Interviewer: A lone tryptophan sits among the methionines of this site on a bacterial DUF3299 domain-containing protein.

The target is: MRRTLAFAFTACMVGVLPATSWAQATSASPAPRASATAPRHLLWTDLTPKDWDPGKLMRERFKGQNFDLLSDDDPKVQALMDAMRELWDAAPVNDAMNGVSGRLPGYIVPLEESAKGLKEFLLVPYYGACIHSPPPPANQIVHVRLAQPVKGFRTMDTVWVHGTLEVARSKSDMGVSAYRIDARKVEAYTREKPQPAR

The starting minibinder, our first reference, is: GLEEIKKELKEVRKELFRGFLPKKTARELEKRYERLKREYRALGEEPDLQIEQIMELIDIALPQWKANADPQLEYARKMVRGEPVQ

This is the structural model for those sequences.
Amino acid sequence: MRRTLAFAFTACMVGVLPATSWAQATSASPAPRASATAPRHLLWTDLTPKDWDPGKLMRERFKGQNFDLLSDDDPKVQALMDAMRELWDAAPVNDAMNGVSGRLPGYIVPLEESAKGLKEFLLVPYYGACIHSPPPPANQIVHVRLAQPVKGFRTMDTVWVHGTLEVARSKSDMGVSAYRIDARKVEAYTREKPQPAR
Amino acid sequence: GLEEIKKELKEVRKELFRGFLPKKTARELEKRYERLKREYRALGEEPDLQIEQIMELIDIALPQWKANADPQLEYARKMVRGEPVQ
């Protein structure tokens, strides 16, 4: 099986722009309850329903078809690619996560930029999502909105986004998100100390 | 002009970042992007922040498209075959 490697873009990880050197955005809304402890660490794995099996859905849709010898020009290959996109964009949410406050770590994919800075972006769980590979399923993309634009953040910068997670499906040029955070704060990612209570 | 180039670059971005692209489509996008990049530079105007940011995203993605075209199809084939995926 041949694998095409994504070289060089590891250097984008060294992305020489630590967000701590840039302005920090503040949320327009206070959290409903303040905590004296560290913010709740929201988990990407909690955003996918346990019973959602996209592989099973794809196998059933294309049962009995073989794509191994087809050229990428073949209409059957295009239909396969379209089905993957549809399934990913329609990924279901975990409704139990609606209204949960905390912070979610991830990588920035900018949506709206102005002279005043970044005001809207997608947050994704791994480096290169949307750019080096197809957009993740919609339940693994969070649409982030800021009350005020921030400067100093670029594509694939690693951040913590603080706020309340809400179920809100949205389509953009960079992907479909099933969740939104109206961010109280966006800050450069630093490695979190182990939190046994989480 | 500048606004027309920006509009076309946004279209290239949208098509490229849909993902799961056949190689032929991705090659057509690359040709279109390289033309737009040359036209933009030929204008000689002050850098437009939005254009530069769009081009940065595409510049990052196109080399990865060349590296990842076969893996994208292989990922979909693995799913249909019932093999584990990433």
């Amino acid at each position: 099986m041949r694998r095409t490697l994504a070289f060089a873009f590891t250097a984008c990880m060294v992305g020489v722009l630590p967000a701590t050197s840039w302005a920090q955005a503040t949320s327009a809304s206070p959290a409903p309850r303040a905590s004296a402890t560290a913010p709740r660490h929201l988990l990407w794995t909690d955003l996918t329903p346990k019973d959602w099996d996209p592989g099973k859905l794809m196998r059933e849709r294309f049962k009995g078809q073989n794509f191994d010898l087809l050229s990428d020009d073949d209409p059957k290959v295009q239909a396969l690619m379209d089905a993957m996109r549809e399934l990913w964009d329609a990924a279901p949410v975990n409704d139990a996560m609606n209204g949960v406050s905390g912070r979610l770590p991830g990588y920035i994919v900018p949506l709206e930029e102005s002279a005043k800075g970044l005001k809207e972006f997608l947050l994704v769980p791994y480096y290169g999502a949307c750019i080096h590979s197809p957009p993740p399923p919609a339940n693994q993309i969070v649409h982030v909105r800021l009350a005020q634009p921030v400067k100093g953040f670029r594509t694939m910068d690693t951040v913590w986004v603080h706020g309340t997670l809400e179920v809100a499906r949205s389509k953009s040029d960079m992907g479909v998100s099933a969740y939104r955070i109206d961010a109280r704060k966006v800050e450069a990612y630093t490695r979190e100390k182990p939190q046994p209570a989480r | 002009g500048l606004e027309e180039i920006k509009k076309e670059l946004k279209e290239v971005r949208k098509e490229l970042f849909r993902g799961f692209l056949p190689k032929k489509t991705a090659r057509e996008l690359e040709k279109r992007y390289e033309r737009l990049k040359r036209e933009y530079r030929a204008l000689g105007e002050e850098p437009d922040l939005q254009i530069e940011q769009i081009m940065e995203l595409i510049d990052i993605a196109l080399p990865q498209w060349k590296a990842n075209a076969d893996p994208q199809l292989e990922y979909a084939r693995k799913m249909v075959r019932g093999e584990p995926v990433q």

How are its variants judged?

Designer: Each is compared with the reference, the best design so far. All structures and binding outcomes are computed, and none has been measured.

Interviewer: What does R18Q/E74V/V80Q do?

Designer: Predicted binding is reduced, and the binder has no reliable placement. Its Val80, in helix 3, normally rests against target Phe62 and Phe67. Polar glutamine may suit those rings poorly, though the other substitutions could contribute.

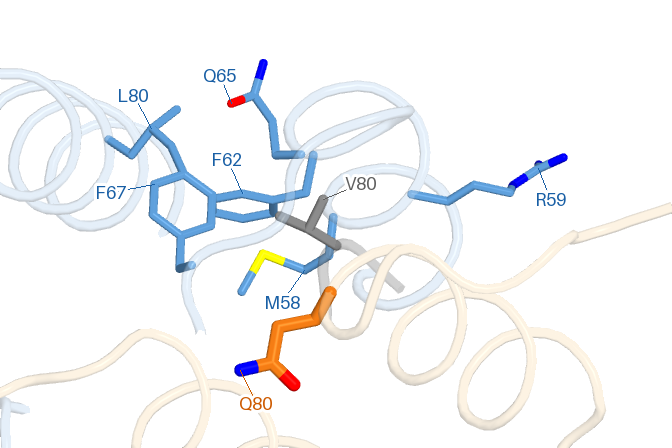
V80Q near target Phe62 and Phe67, with the old side chain gray, the new one orange and target residues blue. In every panel, a dashed line is a polar contact in that particular model; the description keeps to bonds found in a majority of the models.

Interviewer: And R13E/K14E/Q64S?

Designer: The calculation disfavors it and leaves the docking uncertain. Binder Arg13 forms a salt bridge with target Asp173, which binder Lys14 also touches, so glutamates here in helix 1 could be repelled. Binder Gln64, against target His132, is shortened too.

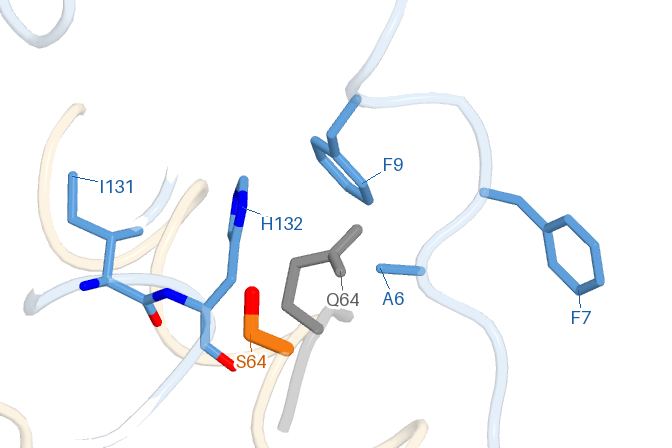
Q64S overlaid on the reference pose, near target Ile131 and His132.

Interviewer: What about L57I/E74N/M79L?

Designer: It is predicted to be damaging, with no dependable binding geometry. In the reference, binder Leu57 meets target Thr155, and binder Met79 meets target Pro54 and Met84. Both replacements stay hydrophobic, so shape may matter, but E74N cannot be excluded.

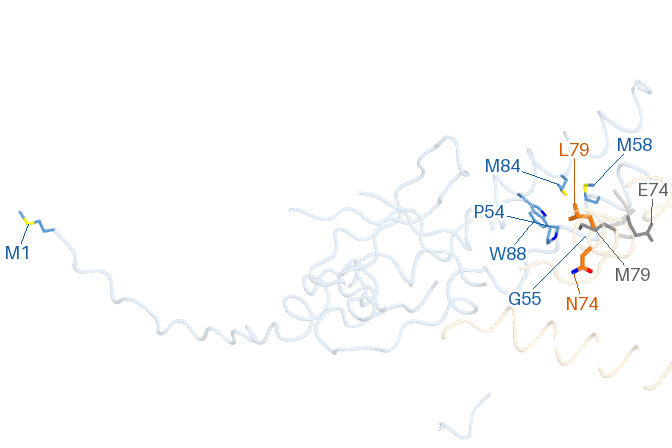
M79L and E74N, with target Pro54, Met58, Met84 and Trp88.

Interviewer: How does P71E fare?

Designer: Predicted binding is reduced, and no clear arrangement emerges. Binder Pro71, in helix 3, has no consistent target partner, so contacts do not explain this.

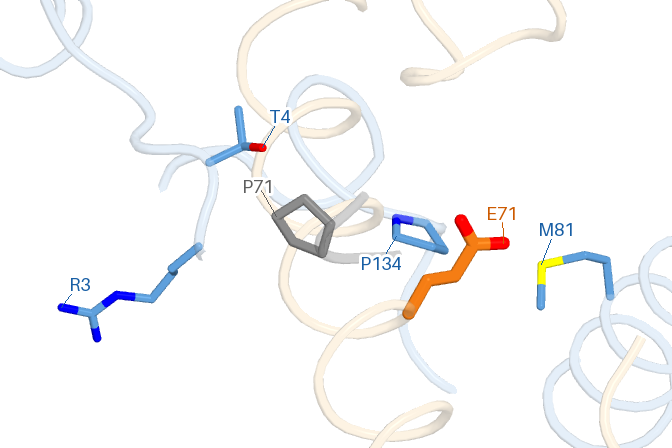
P71E overlaid on the reference pose, near target Met81 and Pro134.

Interviewer: And G19I/Q53N/M79D?

Designer: This is disfavored by the calculation, which cannot place it confidently. Aspartate brings charge to binder Met79's hydrophobic contact, a plausible cost. Enlarging the binder's loop Gly19, or shortening its Gln53, which hydrogen-bonds to target Glu113, could also matter.

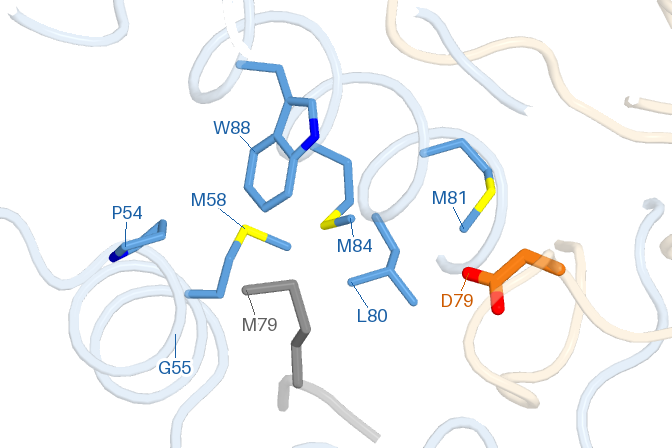
M79D overlaid on the reference pose, near target Pro54, Met58 and Met84.

Interviewer: What happens with L73I?

Designer: It is predicted to be damaging, and the pose becomes uncertain. Binder Leu73 lies against target Val77. Isoleucine branches closer to the backbone, which may suit that contact or helix 3 less well.

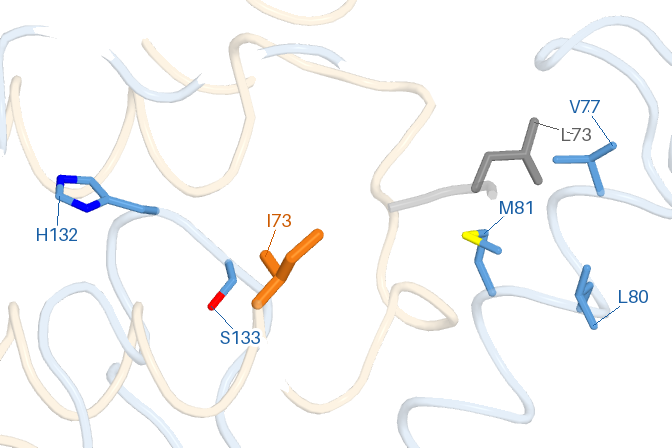
L73I overlaid on the reference pose, near target Val77, Leu80 and Met81.

Interviewer: And Y75G?

Designer: Predicted binding is reduced, without a trustworthy model of the complex. Binder Tyr75 covers target Met84 and the tryptophan, Trp88. Glycine removes that aromatic surface and may also loosen helix 3.

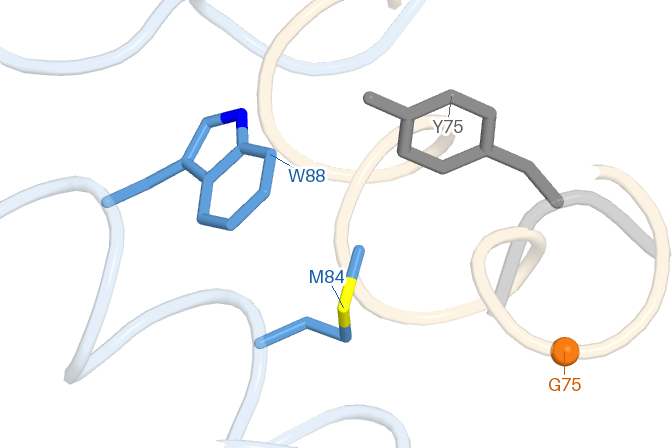
Y75G overlaid on the reference pose, beside target Met84 and Trp88.

Interviewer: What about R32K/A61L/Q72R?

Designer: It is strongly favored by the calculation and becomes the reference. The binder shifts: its Leu61 only grazes target Gly128, whereas alanine met target Ile131, and its position 72 leaves target Pro134. Binder position 32 still has no steady partner.

Elsewhere, binder Lys10 gains a salt bridge to target Asp173, binder Lys14 reaches target Met174, and binder Glu15 gains a backbone hydrogen bond with target Arg85. The benefit may come from this reseating, but no single substitution can be credited.

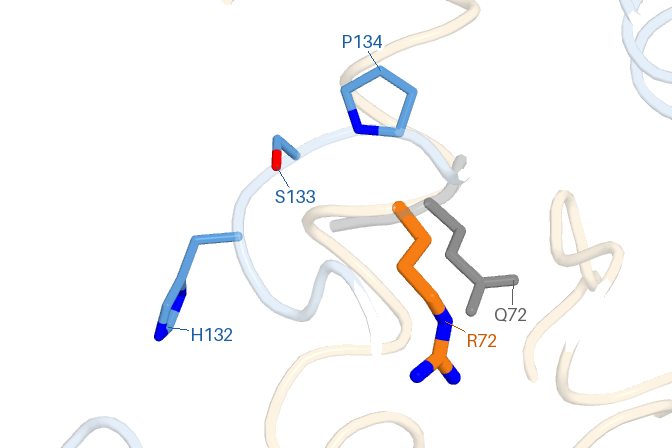
Q72R near target His132, Ser133 and Pro134.

Interviewer: How does F20Y/Q64Y/M79E fare?

Designer: Predicted binding is sharply reduced, with no convincing placement. The binder's loop Phe20 nestles among target Met81, Met84 and Trp88, and its Met79 also touches the latter two. A hydroxyl and a charge may be unwelcome there, while replacing binder Gln64 risks its hydrogen bond to the backbone of target Ala129.

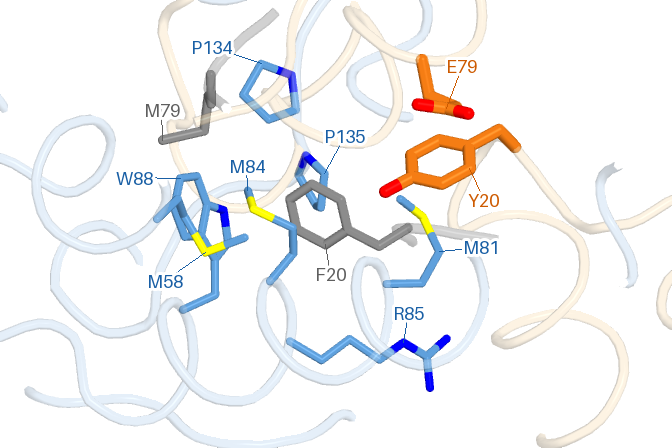
F20Y and M79E overlaid on the reference pose, with target Met81, Met84 and Trp88.

Interviewer: And A26G?

Designer: Predicted binding is improved, so this becomes the reference. Neither side chain at this helix 2 position steadily touches the target. Binder Pro22 and Gln53 gain packing against target Gln78 and Glu113, respectively, suggesting an indirect effect.

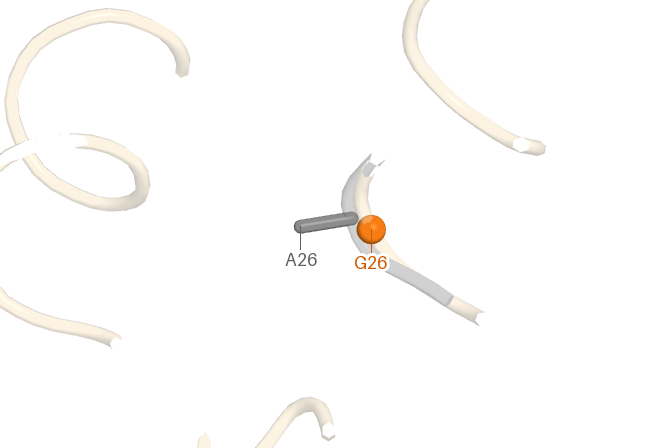
A26G, with no target residue close enough to be drawn.

Interviewer: What does K24Y/E56W/V80I do?

Designer: It is predicted to be severely damaging. Binder Glu56 had a salt bridge to target Arg154 and a hydrogen bond to target Thr155, whereas tryptophan merely leans on the arginine. Binder position 24 loses its backbone hydrogen bond with target Asp72, and the pose moves. These polar losses probably outweigh binder Ile80's added contact with target Leu80.

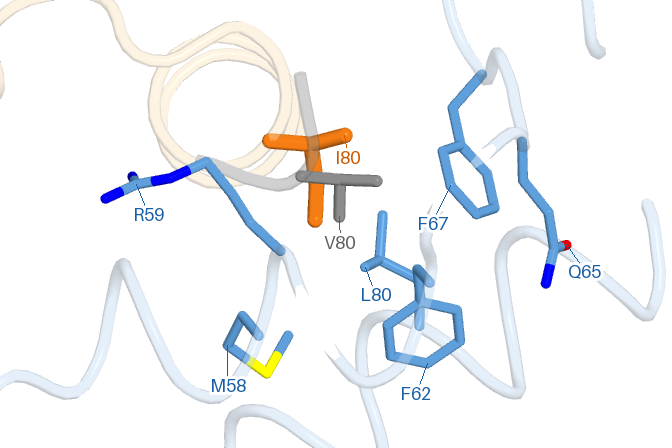
V80I among target Met58, Phe62, Phe67 and Leu80.

Interviewer: And L21V/Q64S/R72Q?

Designer: This is predicted to be advantageous and is carried forward as the reference. Locally, little changes: binder Val21 still brushes target Arg85, and binder Ser64 keeps the contact with target Gly128. The restored binder Gln72 touches target Pro135 but lacks arginine's hydrogen bond to the backbone of target Ser133. Binder Ile60 now reaches target Tyr127, though contacts offer no clear explanation.

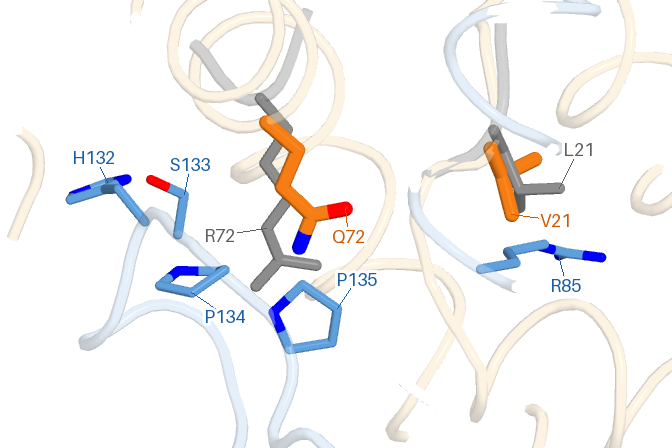
R72Q and L21V, with target Arg85, Ser133 and Pro135.

Interviewer: What happens with T25K?

Designer: Predicted binding is essentially unchanged, and the reference stays. Binder Thr25's hydrogen bond to target Gln78 disappears, while neighboring binder Lys24 gains bonds to target Asp72 and Asp73, perhaps compensating.

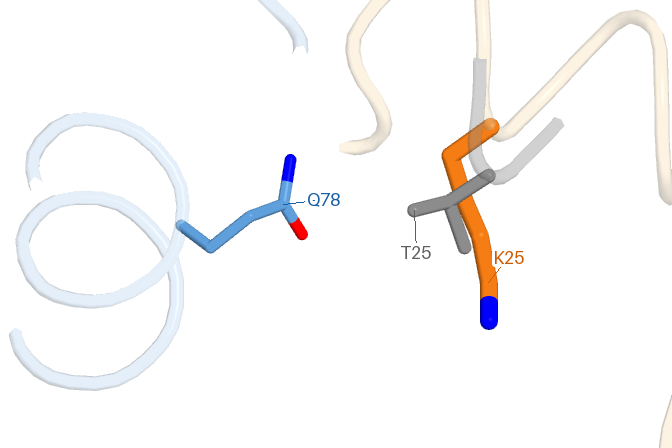
T25K beside target Gln78.

Interviewer: What about R13W/K23H/V80K?

Designer: The calculation strongly disfavors it and finds no reliable fit. Lysine would put charge where binder Val80 meets target Met58, Phe62 and Phe67. That is a likely cost, although binder Arg13's contact with target Met174 and binder Lys23's with target Asp72 are also at stake.

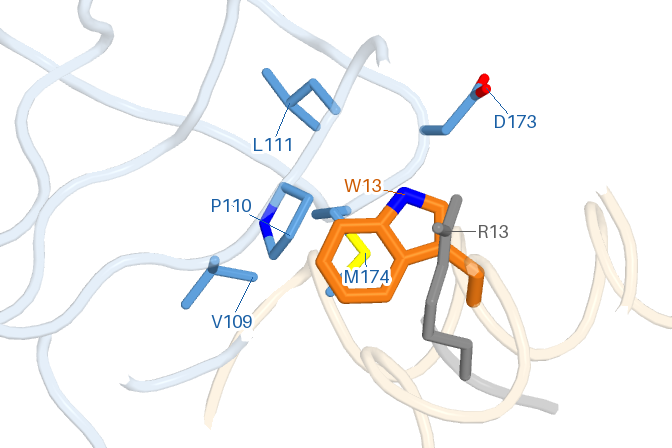
R13W overlaid on the reference pose, near target Val109, Asp173 and Met174.

Interviewer: And K23H/Y75K/V80L?

Designer: Predicted binding is reduced. Binder His23 keeps the contacts with target Asp72, and binder Leu80 retains valine's partners while adding target Leu80. Binder Lys75, however, loses target Met84 and Trp88, keeping only Pro134. As with Y75G, the missing ring is the likeliest cause.

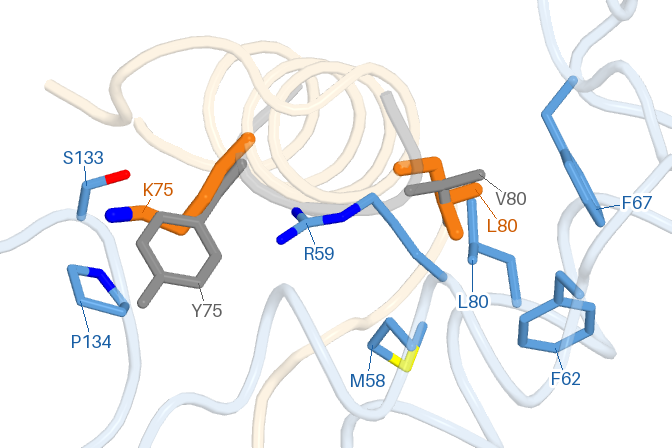
V80L and Y75K, with target Phe62, Phe67, Leu80 and Pro134.

Interviewer: How does F17M/F20I/P22D fare?

Designer: It is disfavored by the calculation. Binder Phe17, in helix 1, spans target Val109, Leu122, Val124, Ile141 and Met174, while methionine retains only Val109 and Met174. Binder Ile20 keeps phenylalanine's partners, but binder Asp22 approaches target Asp82. Lost packing and charge repulsion may both contribute.

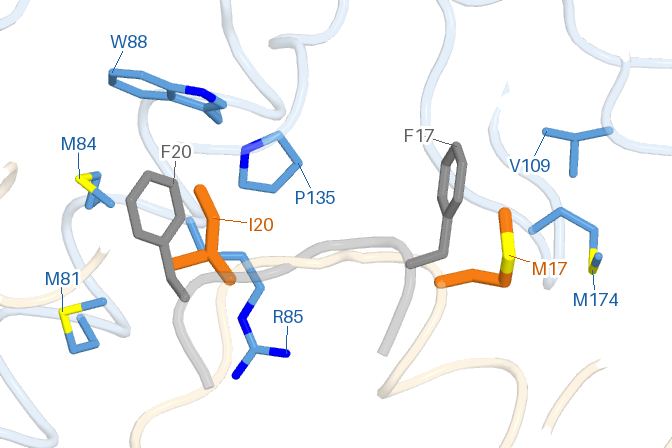
F20I and F17M, with target Met84, Trp88, Val109 and Met174.

Interviewer: Which design is best overall?

Designer: The one carrying L21V/A26G/R32K/A61L/Q64S. Its interface is confidently modelled, and predicted binding is greatly improved over the start.

Its sequence is: GLEEIKKELKEVRKELFRGFVPKKTGRELEKKYERLKREYRALGEEPDLQIEQIMELIDILLPSWKANADPQLEYARKMVRGEPVQ

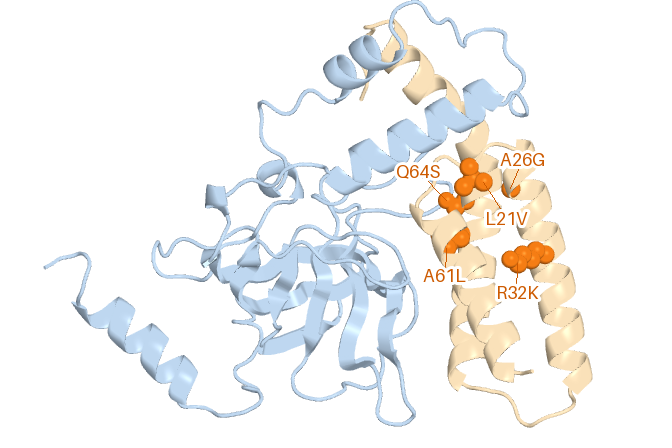
The whole final complex, with the target pale blue, the binder pale orange and side chains that differ from the start as orange spheres.

Interviewer: What does this target want from a binder?

Designer: The predictions favor hydrophobic coverage: an aromatic ring at binder position 75 against target Met84 and Trp88, and leucine at binder 73 against target Val77. Combined substitutions suggest, less directly, that the binder needs phenylalanine at 17, methionine at 79, and nonpolar side chains at 20 and 80.

Around that core, they favor complementary charges, with basic residues on binder helix 1 facing target Asp173 and binder Glu56 facing target Arg154. They also favor binder Gly26 and Pro71, for reasons the contacts leave unclear, while binder Leu61 and Ser64 are supported only in combination.

The predictions argue against charged or polar replacements at binder positions 79 and 80, acidic residues near target Asp173 or Asp82, and removing the rings at binder positions 17 and 75.